Interviewer: The target is heat shock protein HslJ from Enterobacteriaceae: MSSGKVSVKREQLEHHRFVLESVNGKTVTGPELSFGEDMMVSGKMCNQFTGEGKLSDGELKVKNLAMTRMMCADPQLNALDGTLSELFSKGAQVDLTANQLTLATAETTLMYKLADLAH

The starting binder is this nanobody: QVQLAETGGGLVQPGGARTLSCAASESISSIAIMGWYRQAPGKPRELVAEILGNGVPAYGDSLKGRFTISRDNAANTVNLQMNNLAPEDTALYYCNALSTRRGKFTDYWGQGTQVTVSS

A model of the two together, with the target as the first chain:
Amino acid sequence: MSSGKVSVKREQLEHHRFVLESVNGKTVTGPELSFGEDMMVSGKMCNQFTGEGKLSDGELKVKNLAMTRMMCADPQLNALDGTLSELFSKGAQVDLTANQLTLATAETTLMYKLADLAH
Amino acid sequence: QVQLAETGGGLVQPGGARTLSCAASESISSIAIMGWYRQAPGKPRELVAEILGNGVPAYGDSLKGRFTISRDNAANTVNLQMNNLAPEDTALYYCNALSTRRGKFTDYWGQGTQVTVSS
């Protein structure tokens, strides 16, 4: 049965915290992503960030993304600040299962796990 | 244009404490990042602490947990509590604001307030 595209709704994201598990299939530990009231975005790669999320037809863009300007010892995390900024600017396709959030562009796939899951 | 005014500098004994305040000409709730930098004679300007609009702080690694940045929305200030001060903390301390202007983030700087730690 063709029911058309089922887009993730903001209510499924708001007030949830996600922990990054991989970037393009490579395991990463530490980064986080949270959605707050009115799709406000916050989290960290190397640096902490906030921004104004805009979710439309399963695509997430983030406006006015602001990041702190510290340097991390881990150069992989430093690079991920730029990767995330670009992904949020271009707009990412959003897929959400019960415990996994995926943000994807043509170049980049970020896979997050819902932080509230039982151990 | 955001205007910033630092207060709270002065002479302090080693081991002492001091709170710096930065008042902004615009509501700090509309400013994406506020922060404190410092510059000692003959040294480059150093990022001390930042605070995002959502209240999440970030600190330079060399502070050893002695400094706390906070927002005071009622007073429209961002404060830097400095504890256990040492001679190496002697510097001109600058308030910084990263704010939007015409759709782009721009850094704004105060004139600085001197903190001098000497016995």

Designer: All structures and binding outcomes here are computed predictions, not measurements.

Interviewer: Numbering sequentially, binder L52 in CDR2 rests against target Q48, F49, T50 and T68. Is L52M worth pursuing for binding?

Designer: No, it is predicted to bind worse, so the starting sequence remains the working design. Methionine keeps those contacts and also reaches target A66. Its greater flexibility may cost more than the added contact returns.

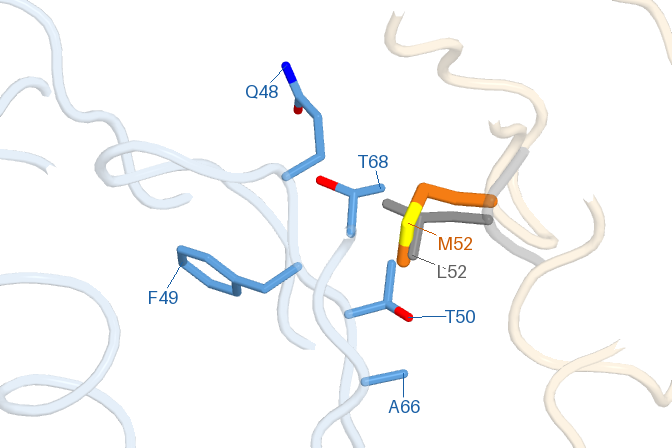
Binder L52M with target Q48, F49, T50, A66 and T68, showing the old side chain in gray, the new one in orange and target residues in blue. Throughout, dashed lines are the polar contacts of just the one model drawn; the text follows the consensus of the predictions, so the two can differ.

Interviewer: Binder P57 in CDR2 only grazes target Q48. Does P57T show enhanced predicted affinity over the working design?

Designer: No, its computed affinity is greatly diminished, and proline stays. Threonine also grazes Q48, but binder E50 stops packing against target R69. Proline restricts the backbone, so it may help hold CDR2 in shape.

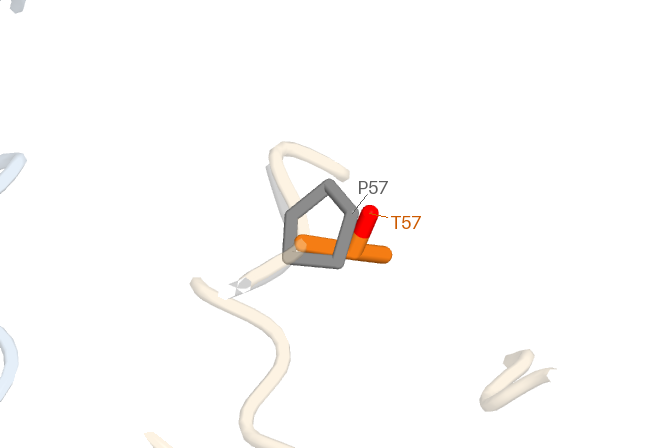
Binder P57T, with no target residue close enough to be drawn.

Interviewer: Binder I33 in CDR1 lies against target A66 and M67. Would I33W bind more weakly or more strongly?

Designer: Much more weakly, the prediction says, so isoleucine stays. The variant has no reliable placement on the target. Tryptophan may simply be too large for the space.

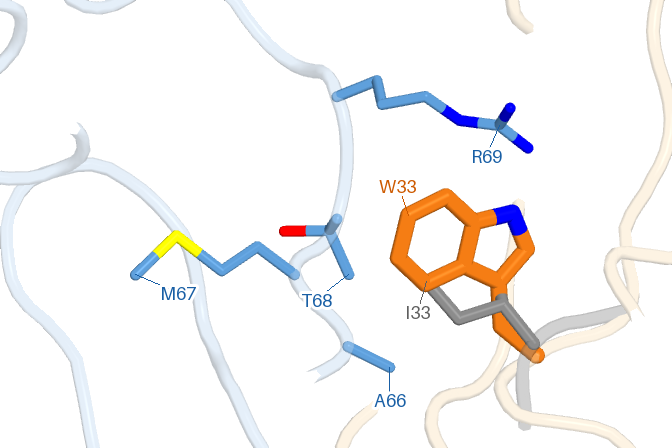
Binder I33W laid onto the working design's pose, with target A66, M67, T68 and R69.

Interviewer: Binder A58 in CDR2 touches target T68 and M70. Is A58D worth pursuing?

Designer: Yes, it is predicted to bind better and becomes the working design. Aspartate keeps both contacts, reaches target Q48 and hydrogen bonds to T68, although binder E50 loses its packing against target R69. The likely benefit comes from giving threonine a short, polar partner, since alanine's methyl group cannot hydrogen bond.

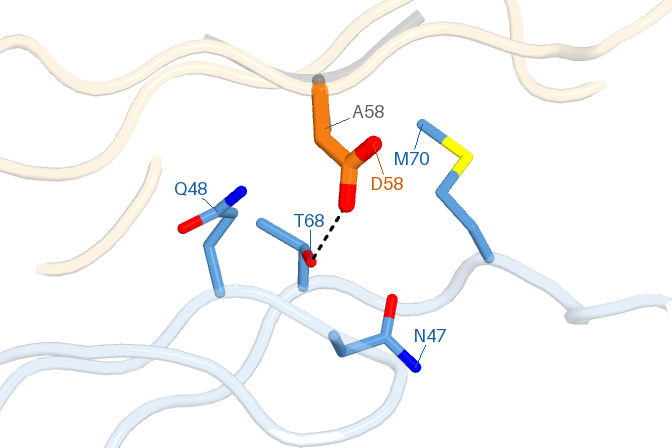
Binder A58D with target N47, Q48, T68 and M70.

Interviewer: In CDR3, binder F105 lies across target N64, L65 and A66. Does F105L enhance predicted affinity?

Designer: No, modelled affinity falls sharply, and the swap is dropped. Leucine only brushes L65, while binder I33 gains contact with target T68. The smaller side chain seems to leave this stretch of target loop poorly covered.

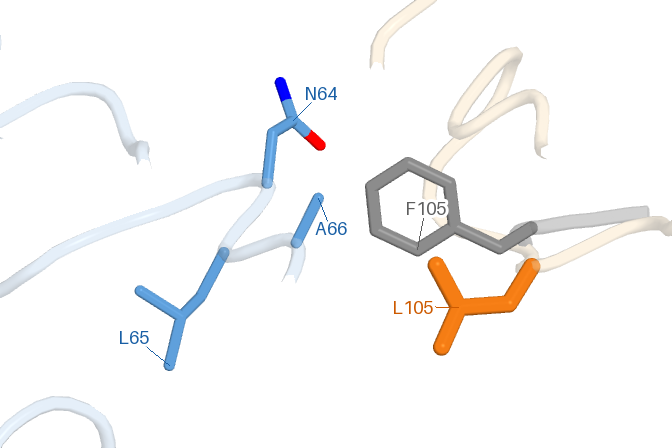
Binder F105L with target N64, L65 and A66.

Interviewer: Binder D107 in CDR3 forms a salt bridge with target R69. Would D107Q be weaker or stronger than the working design?

Designer: It is expected to be far weaker, so aspartate stays. The salt bridge gives way to a hydrogen bond, and the binder shifts on the target. That suggests a neutral amide cannot replace the negative charge facing this arginine.

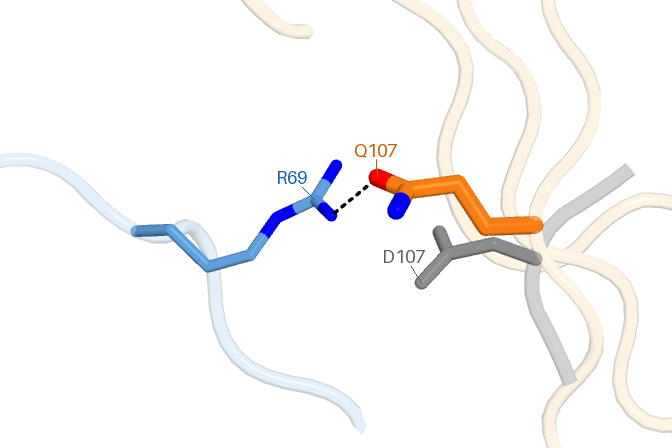
Binder D107Q with target R69.

Interviewer: Binder A32 in CDR1 makes only glancing contact with target A66. Is A32D worth pursuing?

Designer: Not for binding, which is predicted to be about unchanged, so alanine stays. Aspartate is just as marginal against A66, though binder E50 regains its packing against target R69. This position probably lies too near the edge of the interface for the charge to find a partner.

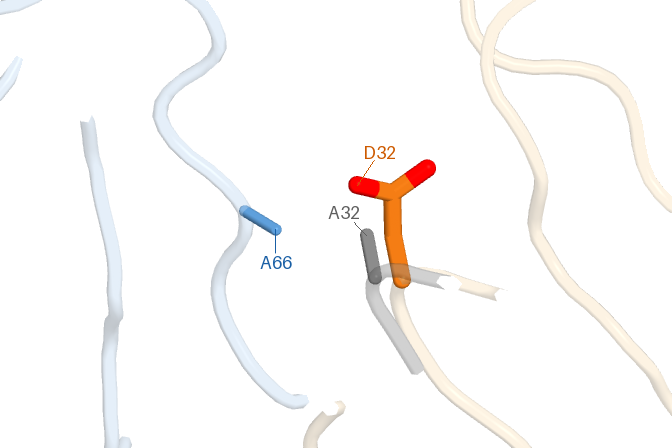
Binder A32D with target A66.

Interviewer: Binder T100 in CDR3 just brushes target N64. Does T100R show enhanced predicted affinity?

Designer: No, computed affinity is comparable, and the swap is not kept. Arginine lies against N64 and hydrogen bonds to it, but binder F105 loses contact with target A66. That loss, or the cost of ordering a long side chain, may cancel the gain.

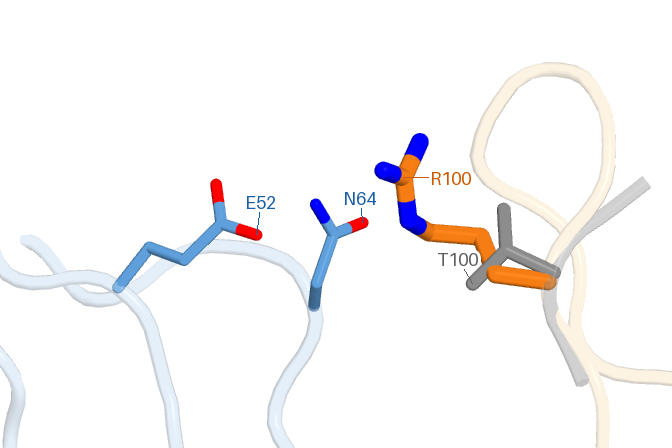
Binder T100R with target E52 and N64.

Interviewer: Back to binder F105, whose ring covers target N64, L65 and A66. Would F105M bind more weakly or more strongly?

Designer: More weakly, by the prediction, so the working design stands. Methionine makes no lasting contact with the target. As with leucine, being hydrophobic seems insufficient when the ring's contacts disappear and nothing replaces them along that loop.

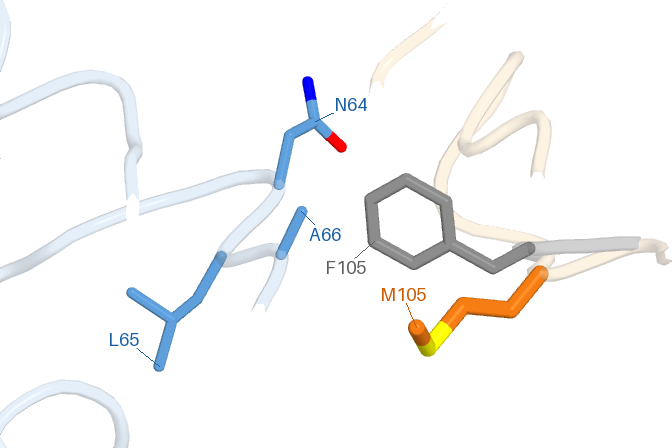
Binder F105M with target N64, L65 and A66.

Interviewer: Binder L52 sits against target Q48, F49 and T50 on a strand, and T68 on a loop. Is L52F worth pursuing?

Designer: No, predicted binding is far worse, and leucine stays. No convincing bound arrangement emerges, so the new contacts are unknown. Together with the methionine result, this suggests a site that suits leucine's compact, branched shape more than a longer chain or a ring.

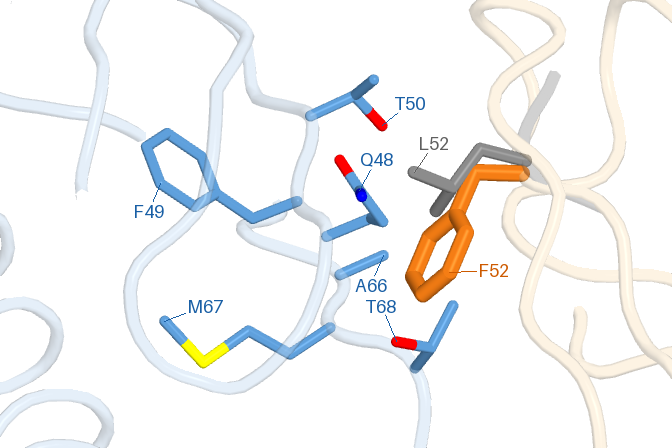
Binder L52F laid onto the working design's pose, with target Q48, F49, T50, A66, M67 and T68.

Interviewer: Binder E50 in CDR2 touches target T68 and M70, and holds target R69 through a salt bridge and a hydrogen bond to its backbone. Does E50W enhance predicted affinity?

Designer: No, expected affinity is greatly diminished, so glutamate stays. The variant cannot be placed with confidence. Tryptophan removes the carboxylate that engages R69 and probably crowds the middle of the interface too.

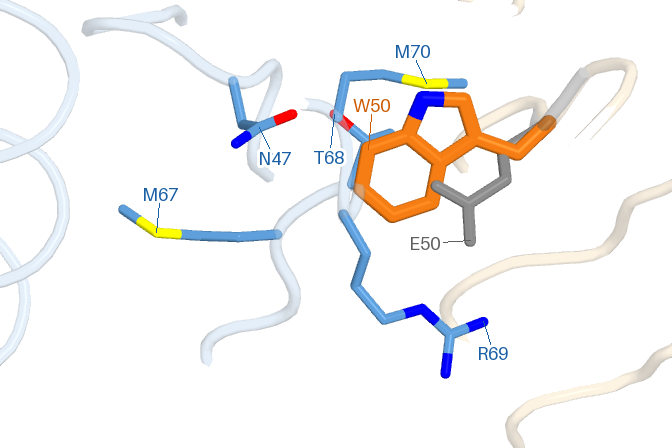
Binder E50W laid onto the working design's pose, with target N47, M67, T68, R69 and M70.

Interviewer: Binder T100 still only skims target N64. Would T100I be weaker or stronger?

Designer: Stronger, according to the prediction, and it joins A58D in the working design. Isoleucine settles against N64. It branches near the backbone as threonine does but offers more nonpolar surface, which plausibly improves the fit. Unlike arginine, it does so without costing binder F105 a contact.

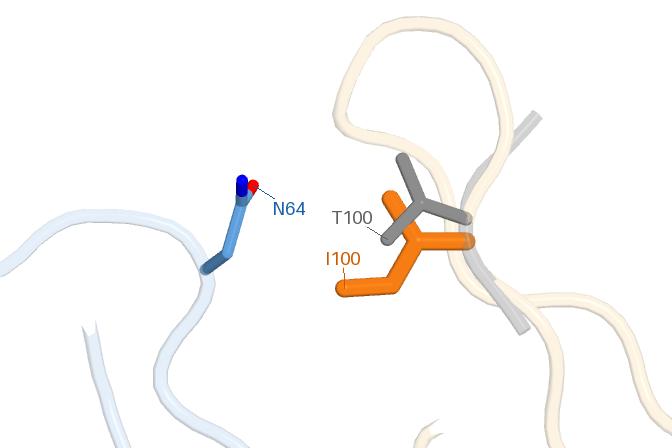
Binder T100I with target N64.

Interviewer: Binder G103 in CDR3 also has little contact with target N64. Is G103N worth pursuing?

Designer: Predicted binding is about unchanged, so the working design keeps glycine. The new asparagine hydrogen bonds with N64, involving the backbone of each residue, and binder I100 reaches target A66. Meanwhile, binder F105 loses its packing against N64 and A66, so the gains and losses may balance.

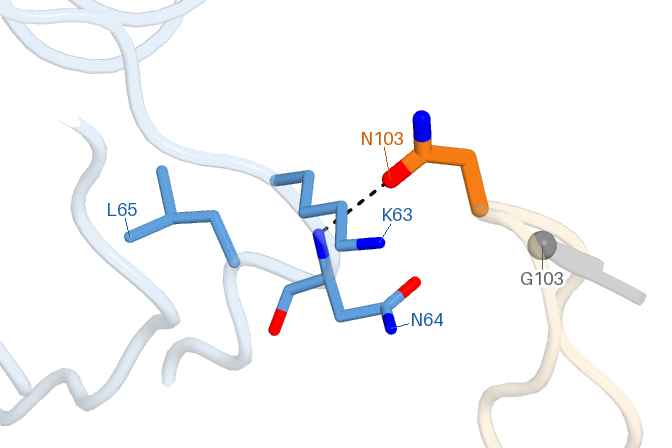
Binder G103N with target K63, N64 and L65.

Interviewer: Binder D58 contacts target Q48, T68 and M70, with a hydrogen bond to T68. Does D58I show enhanced predicted affinity?

Designer: No, computed affinity is far lower, and aspartate stays. The model finds no dependable way to seat this variant. Isoleucine's side chain cannot hydrogen bond and is bulkier near the backbone. Since aspartate also outperforms alanine, the position appears to favor a small polar partner for T68.

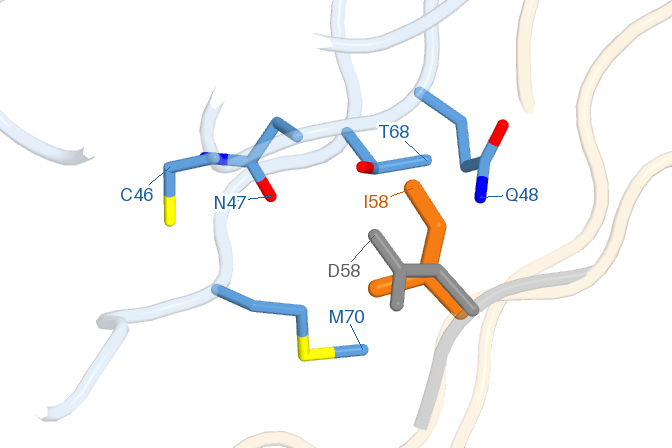
Binder D58I laid onto the working design's pose, with target C46, N47, Q48, T68 and M70.

Interviewer: Binder R102 in CDR3 has no consistent contact with the target. Would R102N bind more weakly or more strongly?

Designer: Probably neither; the predictions are roughly equal, and arginine stays. Asparagine finds no lasting partner either, which suggests that this side chain contributes little to the interface.

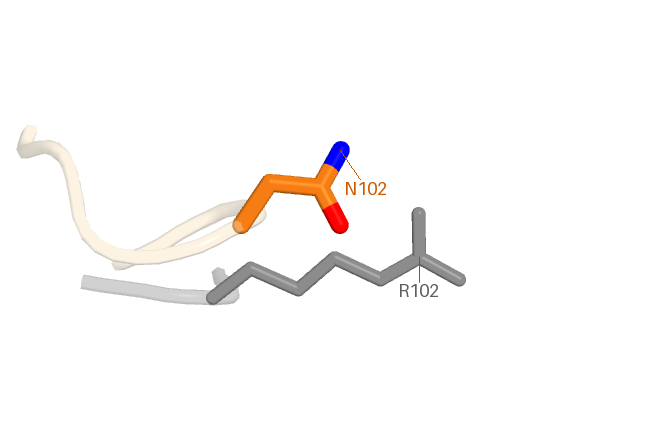
Binder R102N, with no target residue close enough to be drawn.

Interviewer: Returning to binder P57 and its faint contact with target Q48, is P57I worth pursuing?

Designer: No, it is predicted to bind far worse, so proline remains. The variant's placement is uncertain, and proline's direct contacts do not explain such a large loss. Both threonine and isoleucine fare badly, consistent with proline shaping the backbone between binder V56 and D58, which each touch the target.

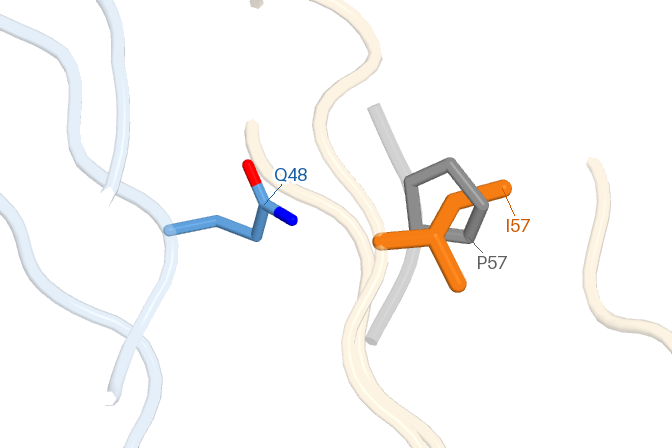
Binder P57I laid onto the working design's pose, with target Q48.

Interviewer: Binder N54 in CDR2 leans on target T50. Does N54L enhance predicted affinity?

Designer: No, modelled affinity is much diminished, and asparagine stays. Leucine still touches T50, so the contacts do not account for the drop. Asparagine may suit a partly exposed position better, or support a turn that leucine adopts less readily.

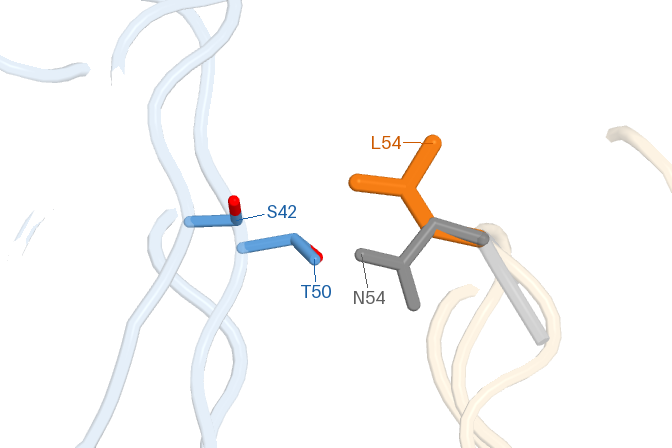
Binder N54L with target S42 and T50.

Interviewer: Binder G103 grazes target N64, while binder F105 covers target N64, L65 and A66. Would G103N/F105K be weaker or stronger than the working design?

Designer: It is predicted to be stronger, and both swaps enter the working design. N103 again makes its backbone hydrogen bonds with N64, while K105 only skims L65. Binder I100 reaches target A66, and binder E50 and L98 gain packing against target R69.

G103N alone makes little difference, and F105K has no variant of its own, so the credit belongs to the pair. One reading is that N103 and I100 take over holding the target loop, making the ring dispensable. That would fit the losses with F105L and F105M, where neither of those residues is present.

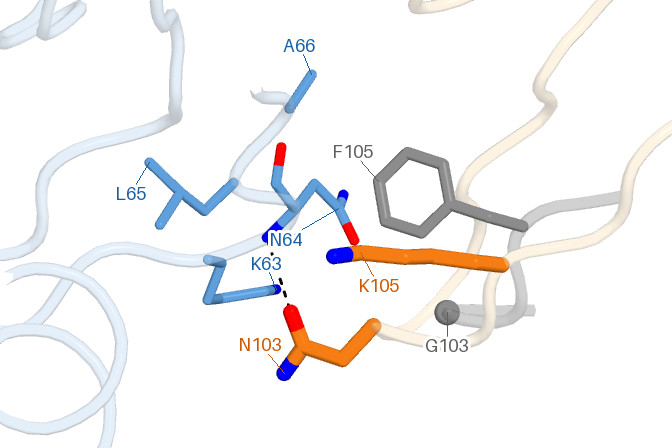
Binder G103N/F105K with target K63, N64, L65 and A66.

Interviewer: Binder N54 still rests on target T50. Is N54I worth pursuing?

Designer: No, it is expected to bind worse, so asparagine stays. Isoleucine keeps the T50 contact, and again the contacts leave the result unexplained. With leucine and isoleucine both losing ground, asparagine's polarity or backbone preferences probably matter here.

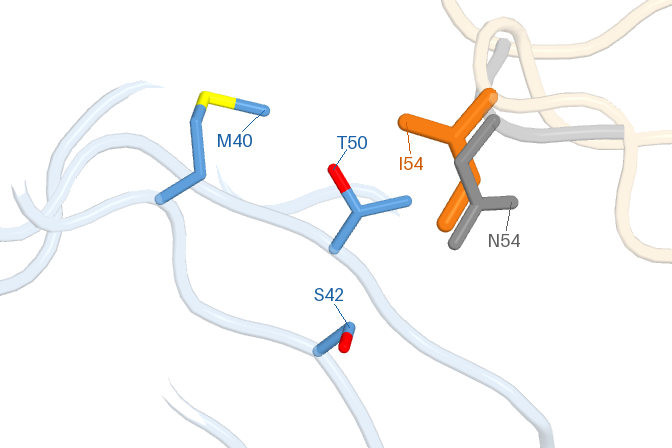
Binder N54I with target M40, S42 and T50.

Interviewer: Which design comes out best overall?

Designer: The one carrying A58D/T100I/G103N/F105K. It is predicted to bind far better than the start, and its interface is modelled with confidence.

Its sequence is: QVQLAETGGGLVQPGGARTLSCAASESISSIAIMGWYRQAPGKPRELVAEILGNGVPDYGDSLKGRFTISRDNAANTVNLQMNNLAPEDTALYYCNALSIRRNKKTDYWGQGTQVTVSS

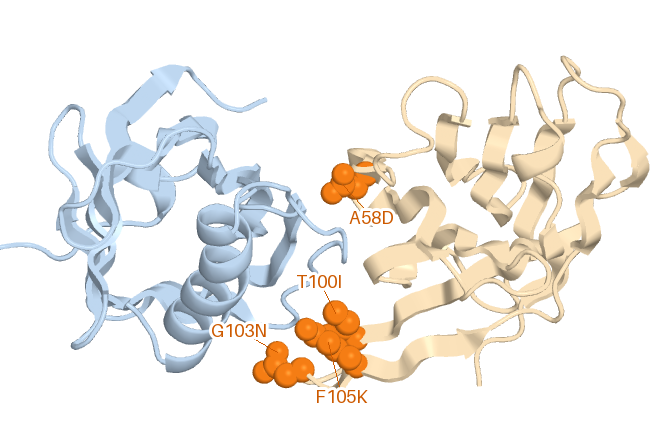
The whole final complex, with the target in pale blue, the binder in pale orange and the side chains that differ from the start as orange spheres.

Interviewer: What does this target want from a binder?

Designer: The predictions favor negative charge around target R69. Binder E50 and D107 form salt bridges with it, supported by a hydrogen bond from binder N96 and packing from L98 and framework L47. Nearby, they favor aspartate at binder position 58, hydrogen bonding to target T68.

They also favor moderately sized, branched hydrophobic side chains: binder I33 against target A66 and M67, binder L52 against the target strand from Q48 to T50, and binder I100 against target N64 and A66. In CDR2, N54 and P57 are preferred over the replacements tried, possibly for the shape they give the loop. Along target N64 to A66, the favored arrangement pairs binder N103, which supplies hydrogen bonds, with K105. Binder R102 adds a backbone hydrogen bond to N64 in the final model, though the side chain swaps at binder positions 102 and 32 make little difference.

On the binder, the predictions argue against large aromatic rings at 33, 50 or 52, methionine at 52, neutralizing D107, branched hydrophobic residues at 54 or 58, replacing P57, and giving up the ring at 105 without another way to hold the target loop.